The target was a 2'-5' RNA ligase from Actinomycetes. The site bound by the designed nanobody lay across several β-strands bearing histidine, threonine and tryptophan side chains, bordered by loops and helices.

Target sequence: MSTPISHTPEPPVDDEDGEITLGVSITVPEPHASELTHWRVKIGDPLANLVEPHITLIPPTAIPVAQLSDVLDRLRWHAARHHDFTLHLRGTGTFRPISDVVFVAVSQGISACEILADDLRFGPLEVPLQFPYHPHVTVAHNVSEDYLDEAYEGLEGFRANLVVDQVAVHRQNDNGSWDRIATYPLAKGSLRNATSTR

Starting nanobody: QVQLVESGGGLVQAGGSLRLSCAASGSTSRLGLMGWYRQAPGKQRELVAAIIRAGSANYGDFVKGRFTISRGNAKNTVYLQMNSLSVEDTAVYYCAADDNLWADIGFQYWGQGTQVTVSS

This is the structural model for those sequences.
């Protein structure tokens, strides 16, 4: 036998030589997730029903399938070294003209997001950032200028307070959709109370 | 890396039609979203159309049913059929692509553009 027959489920075949694409995020909780999704549907965001509102920690990154288990173990280990923290979402920003994106801005918890995201860029996840890391929740992208303006103005008064107590790990399927494959808790902080949202 | 090459631009009489093509090449087969933007002199770049791999599409408001975006079967090629052209459609048309359906940043890859000129 020149090659062994695989005895494990095969990864999606669109990966070249056994690659898998991961993304790591902070999930926006309800009721805010539904509120932001309704806005994304309203303005015609092409991914409104495919990707939940989130703050990116690690953008989509291809890794060898053989490293998946080790990467997941290390993600769990690193997440556990960060205390949970409060995060405020307030108002809108835009990356125009560089990128046609409107987002809800993070007004508190920026440094905690930066430190966490930096720590999670290890091994095969250690990819150069094109721009300085800027935590945000995208609410409009790849839509017309009028729809970008509508999102920018319509969510200008948006406010949400959340506790970030876990990170979510996602795997990309062959058709481009995302499955959540793990959630890893952060360490409980010295404050046991969740900050009231709104 | 992904490279995008547009073709099919040119000069056309008002009321006429053009079909633009964009071929993607490079290391990724996972272009989840592709689209067309345009920019006229002195104006901001604006979305013409975008289409996901599954076939769902959205259009800029000015299109008003005149243009159709489509995607080649099993290929990283996107087309823009432009009908009922008017002088206001004169612009450089850019192909764009996003190799991830992550909803974080906009299109990551851009072509060099193809000129469309509509004469009255």
């Amino acid at each position: 036998m020149s090659t062994p027959i695989s005895h494990t489920p095969e990864p999606p075949v669109d990966d070249e030589d056994g690659e898998i694409t991961l993304g790591v995020s902070i999930t926006v909780p309800e009721p805010h997730a539904s509120e932001l999704t309704h806005w994304r549907v309203k303005i015609g965001d092409p991914l409104a029903n495919l990707v939940e509102p989130h703050i990116t920690l690690i953008p989509p990154t291809a890794i060898p399938v053989a490293q998946l288990s080790d990467v997941l173990d290390r993600l769990r280990w690193h997440a556990a070294r960060h205390h949970d923290f409060t995060l405020h979402l307030r108002g809108t920003g835009t990356f125009r003209p560089i990128s046609d994106v409107v987002f809800v801005a993070v007004s508190q918890g920026i440094s905690a997001c930066e430190i966490l995201a930096d720590d999670l860029r290890f091994g095969p996840l250690e990819v150069p950032l094109q721009f300085p890391y800027h935590p945000h929740v995208t609410v409009a992208h790849n839509v017309s200028e009028d729809y970008l303006d509508e999102a920018y103005e319509g969510l200008e008064g948006f406010r949400a307070n959340l506790v970030v107590d876990q990170v979510a790990v996602h795997r990309q399927n062959d058709n481009g959709s995302w499955d959540r494959i793990a959630t890893y808790p952060l360490a409980k902080g010295s404050l046991r109370n969740a900050t009231s949202t709104r | 890396q992904v490279q995008l090459v547009e073709s099919g631009g040119g000069l056309v009489q008002a009321g006429g039609s053009l079909r633009l093509s964009c071929a993607a090449s490079g290391s990724t087969s996972r272009l989840g979203l592709m689209g067309w933007y345009r920019q006229a002199p002195g104006k901001q770049r604006e979305l013409v159309a975008a289409i996901i791999r599954a076939g769902s599409a959205n259009y800029g408001d000015f299109v008003k049913g005149r243009f159709t975006i489509s995607r080649g079967n099993a290929k990283n090629t996107v087309y823009l059929q432009m009908n009922s052209l008017s002088v206001e459609d004169t612009a450089v048309y850019y192909c764009a692509a996003d190799d991830n359906l992550w909803a974080d940043i906009g299109f990551q890859y851009w072509g060099q553009g193809t000129q469309v000129t509509v004469s009255s």

Every structure and every effect on binding described here was predicted computationally, and none was measured. Residues are numbered sequentially along each chain, without an antibody numbering scheme.

In the starting model, most contacts came from the binder's CDR3 loop, between Asn100 and Phe107. Each variant was built on and compared with the best design so far, called the reference.

## Variant 1: W102I

The binder's Trp102, in CDR3, lay against target Gly23, Ser25, His54, Pro60, His170 and Trp178, and hydrogen-bonded to His54 and Thr56. Introducing W102I sharply lowered predicted affinity. The variant could not be placed reliably on the target, probably because isoleucine cannot cover the broad surface that the indole ring occupied.

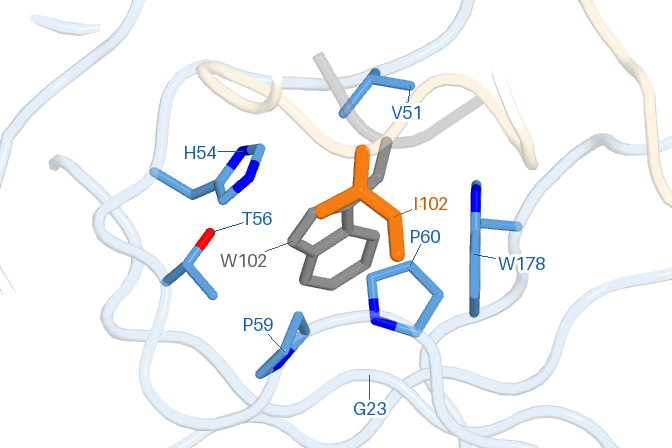
W102I laid onto the reference pose, with the old side chain gray, the new one orange and target residues, including His54, Pro60 and Trp178, blue. In every panel, a dashed line is a polar contact in that particular model; only those that persist from model to model count as bonds in the text.

## Variant 2: I105M and F107T

In CDR3, Ile105 only grazed target Ser99, Val101 and His141, while Phe107 rested on target Asn142 and bonded to it through the backbone. With I105M and F107T, the modelled hold was looser. Met105 reached target Phe95 and Phe131, but Thr107 made no lasting contact. Losing the aromatic ring may have outweighed the new packing, although neither substitution was tested alone.

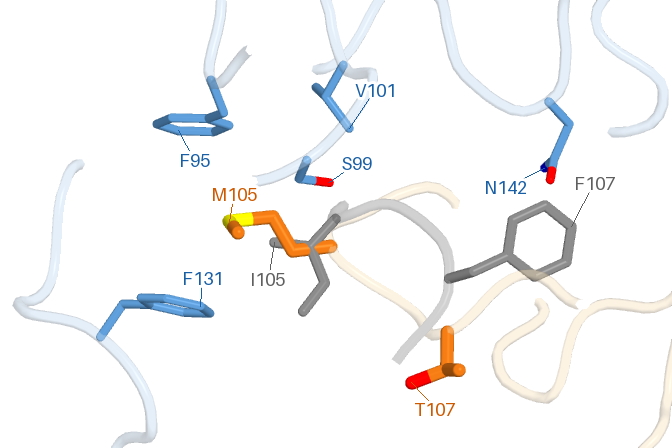
I105M and F107T with target Phe95, Phe131 and Asn142.

## Variant 3: G106P

Gly106 in CDR3 made a backbone hydrogen bond to target Ser99. The G106P variant was expected to bind less tightly than the reference. Pro106 touched target Val101, but the Ser99 bond disappeared, as did binder Leu33's contact with target Asn142. Proline lacks an amide hydrogen and restricts the backbone, and either property could have disturbed the loop.

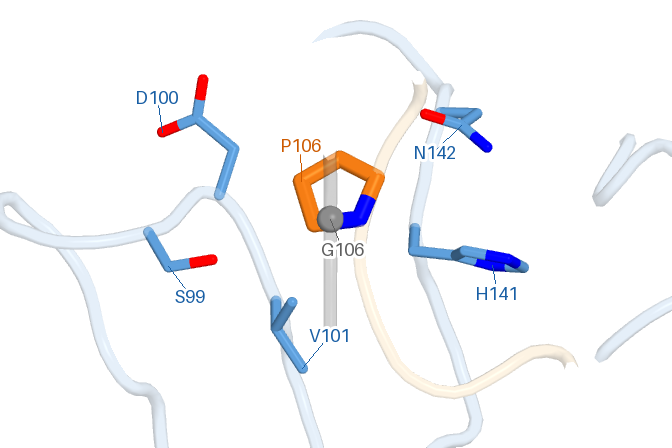
G106P with target Ser99, Val101 and Asn142.

## Variant 4: A103S

The methyl group of Ala103, in CDR3, sat against target Leu47 and Val51. Introducing A103S lowered computed affinity. Ser103 kept those contacts and added a hydrogen bond to target Arg40, so the contacts alone did not explain the decline. Stripping water from a hydroxyl beside nonpolar residues may have cost more than the bond returned.

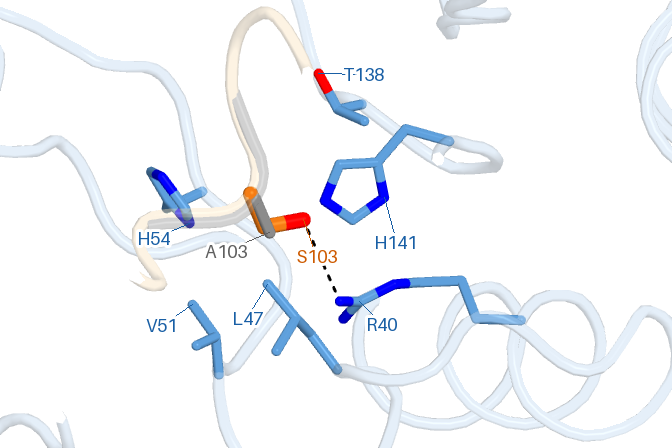
A103S with target Arg40, Leu47 and Val51.

## Variant 5: D104L

Asp104 in CDR3 hydrogen-bonded to target Thr56 and His136 and made a backbone bond to Thr138. The predicted effect of D104L was a far looser hold. No dependable binding geometry emerged. Leucine resembles aspartate in shape, but its side chain cannot accept hydrogen bonds, which suggests that this spot needed a polar partner.

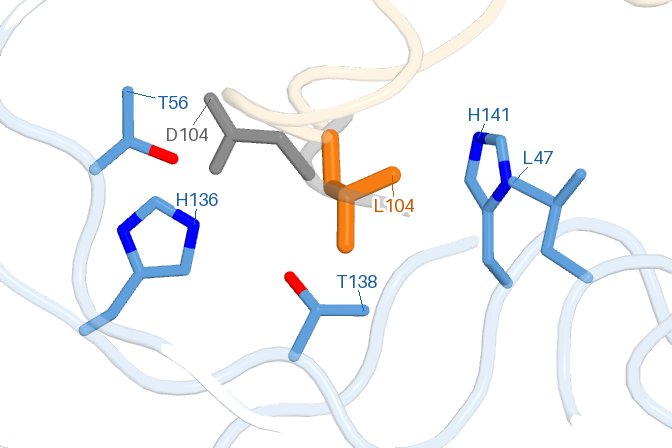
D104L with target Thr56, His136 and Thr138.

## Variant 6: N100F and D104Q

In CDR3, Asn100 touched target Pro60, and Asp104 bonded to target Thr56, His136 and Thr138. The variant carrying N100F and D104Q was expected to bind less tightly than the reference. Phe100 met target Thr21 as well as Pro60. Gln104 made backbone bonds to His136 and Thr138 but merely leaned on Thr56. The lost carboxylate bonds were a plausible cause, though N100F could have contributed.

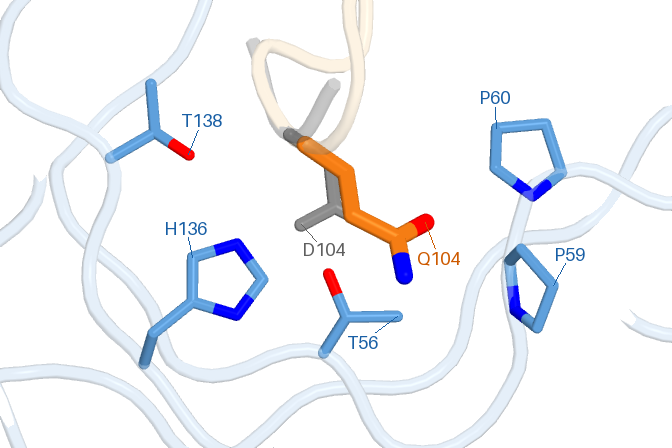
D104Q with target Thr56, His136 and Thr138.

## Variant 7: D104T

This substitution put a hydroxyl in place of the binder carboxylate that engaged target Thr56 and His136. Introducing D104T greatly reduced predicted affinity, and the binder's position became uncertain. Polarity alone seemed insufficient: threonine is neutral and branches close to the backbone, so it probably could not reproduce aspartate's bonding geometry.

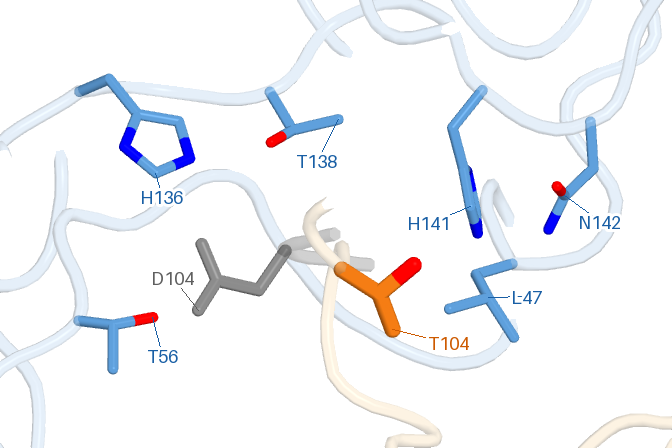
D104T with target Thr56, His136 and Thr138.

## Variant 8: N58L and G106S

Asn58 in CDR2 brushed target Gly44, Pro46, Asn142 and Val143, while Gly106 in CDR3 bonded to target Ser99. With N58L and G106S, the computed hold was looser. Leu58 settled against Pro46, and Ser106 kept the backbone bond, added a side-chain bond to Ser99 and touched target Asp100. These gains left the result unexplained. The loop may have preferred glycine's flexibility, consistent with G106P, but the two substitutions were not separated.

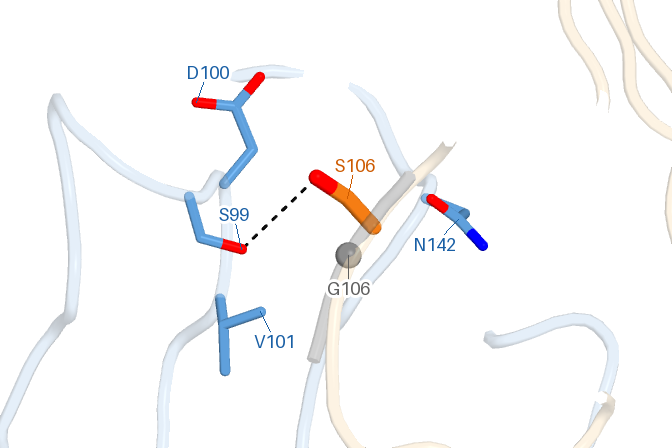
G106S with target Ser99 and Asp100.

## Variant 9: W102T

Here a small polar residue replaced binder Trp102, whose contacts included target His54, Pro60 and Trp178. The W102T variant was predicted to bind far less tightly than the reference. As with isoleucine, no trustworthy arrangement was found. The similar results for polar and nonpolar replacements pointed to a need for the large, flat ring.

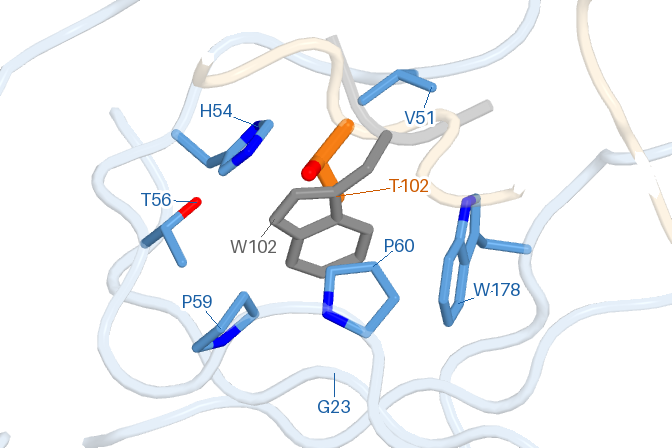
W102T with target His54, Pro60 and Trp178.

## Variant 10: A103W

Binder Ala103, beside target Leu47 and Val51, was exchanged for the largest amino acid. Introducing A103W steeply lowered modelled affinity. The complex could not be predicted with confidence, perhaps because there was no room for another indole next to binder Trp102. Together with A103S, this suggested a position suited to something small and nonpolar.

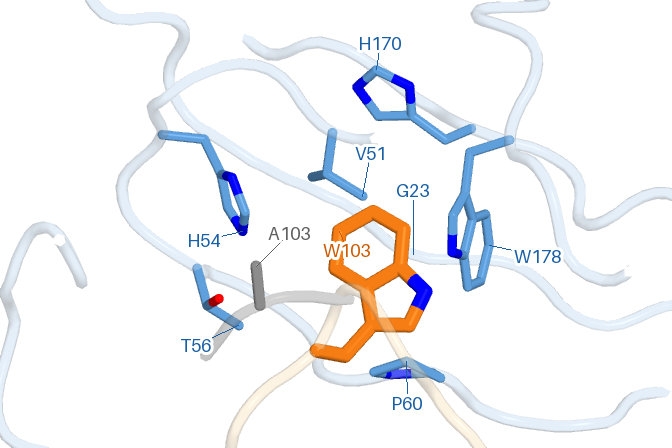
A103W laid onto the reference pose, with target Val51, His54 and Trp178.

## Variant 11: D99K

Asp99 in CDR3 made only glancing contact with target Gln172. Reversing its charge with D99K gave a tighter predicted hold, and this variant replaced the starting design as the reference. Lys99 formed a salt bridge with target Glu16 and a backbone hydrogen bond to Gln172. A long, positive side chain probably suited an acidic neighbour that aspartate could not pair with.

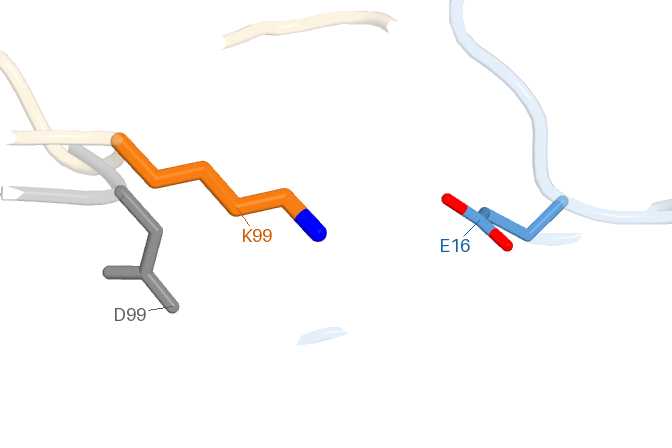
D99K with target Glu16.

## Variant 12: S56R and A103S

Ser56 in CDR2 had no persistent target contact, and Ala103 in CDR3 lay against target Leu47 and Val51. The variant with S56R and A103S was expected to bind less tightly than the new reference. Arg56 only skimmed target Asn49, while Ser103 bonded to target Arg40 and kept Val51 but lost Leu47. Other bonds shifted, and binder Arg30 lost a salt bridge to target Asp14. The decline matched that of A103S alone, though a role for S56R remained possible.

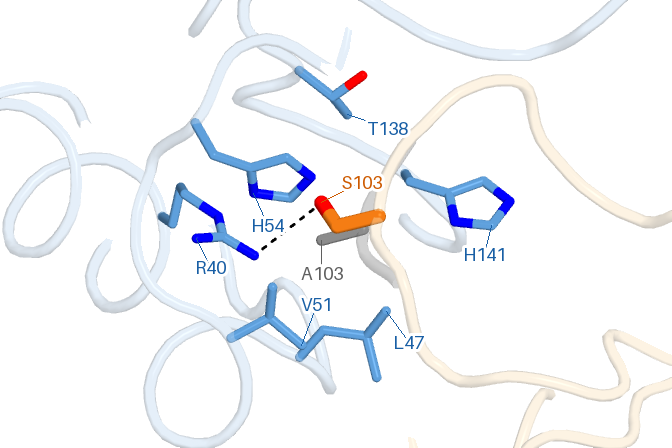
A103S with target Arg40, Leu47 and Val51.

## Variant 13: A54G and A103S

Ala54 in CDR2 had no stable partner on the target, whereas binder Ala103 touched target Leu47 and Val51. Combining A54G with A103S loosened the modelled hold. Gly54 found no partner either, and Ser103 retained its nonpolar neighbours while bonding to target Arg40. Serine was again the likelier cause, given its effect alone.

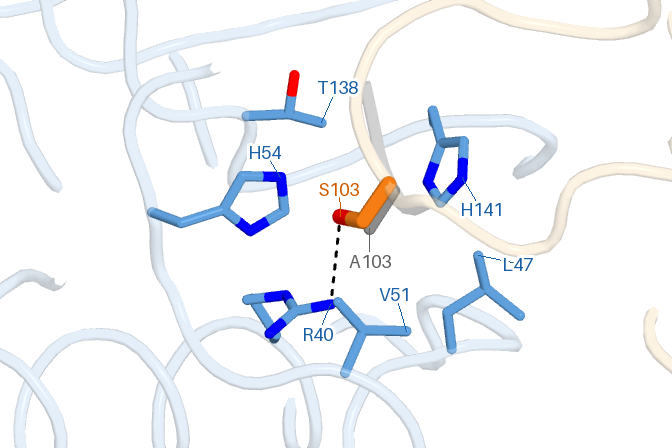
A103S among target Arg40, Leu47, Val51 and His54.

## Variant 14: L33E and I105W

Leu33 in CDR1 rested on target Pro46 and Asn142, while Ile105 in CDR3 scarcely reached target Ser99, Val101, Gln130 and His141. The variant with L33E and I105W was predicted to bind far more tightly, and it became the reference, with D99K retained.

Glu33 hydrogen-bonded to target His141 and Asn142, and Trp105 nestled against target Phe95, Ser99 and Phe131. Framework Tyr37 also engaged target Asp100, although binder Arg30 lost its contacts with target Asp14 and Gln172, and binder Lys99 its bond to Gln172. Glutamate plausibly matched its polar neighbours while tryptophan filled an underused aromatic patch, but the gain could not be assigned to either alone.

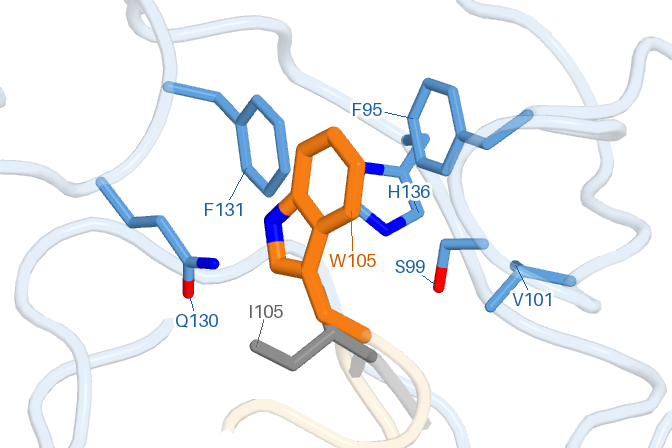
I105W with target Phe95, Ser99 and Phe131.

## Variant 15: R53T

Arg53 in CDR2 hydrogen-bonded to the backbone of target Asp174. Introducing R53T left predicted affinity about the same, and the reference kept arginine. Thr53 lost the bond and only lightly touched target Asn175, suggesting that this loop contact contributed little.

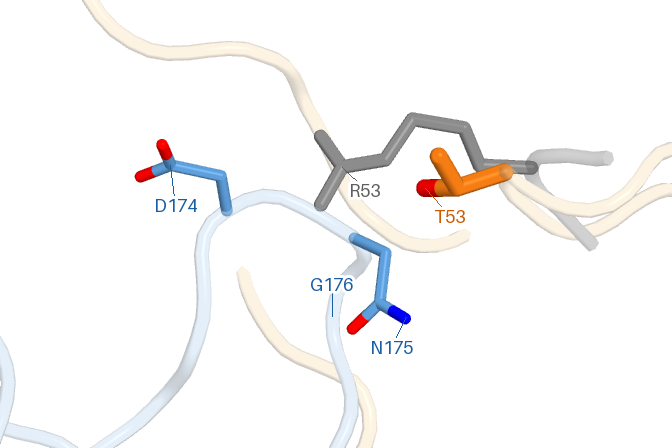
R53T with target Asp174 and Asn175.

## The resulting design

The best design carried L33E, D99K and I105W. Its interface was modelled with confidence, and its predicted binding was far better than that of the starting nanobody.

Final sequence: QVQLVESGGGLVQAGGSLRLSCAASGSTSRLGEMGWYRQAPGKQRELVAAIIRAGSANYGDFVKGRFTISRGNAKNTVYLQMNSLSVEDTAVYYCAADKNLWADWGFQYWGQGTQVTVSS

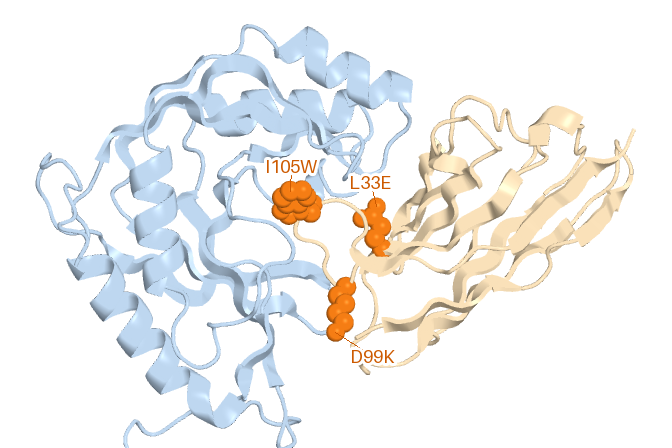
The whole final complex, with the target pale blue, the binder pale orange and the side chains that differ from the start as orange spheres.

## What this target wanted from a binder

The predictions favored a CDR3 core with a large aromatic ring at Trp102, a small nonpolar residue at Ala103 and a short carboxylate at Asp104, facing target Thr56 and His136. They also favored keeping flexible Gly106 and, less certainly, Phe107. Around that core, they rewarded a positive Lys99 near target Glu16, and the combination of Glu33 beside target His141 and Asn142 with Trp105 against target Phe95 and Phe131.

The changes to avoid in the binder were shrinking position 102, adding bulk or a hydroxyl at 103, replacing the aspartate at 104 and stiffening 106. An added hydrogen bond did not guarantee better predicted binding, and the gains came from matching nearby target chemistry while leaving the core intact.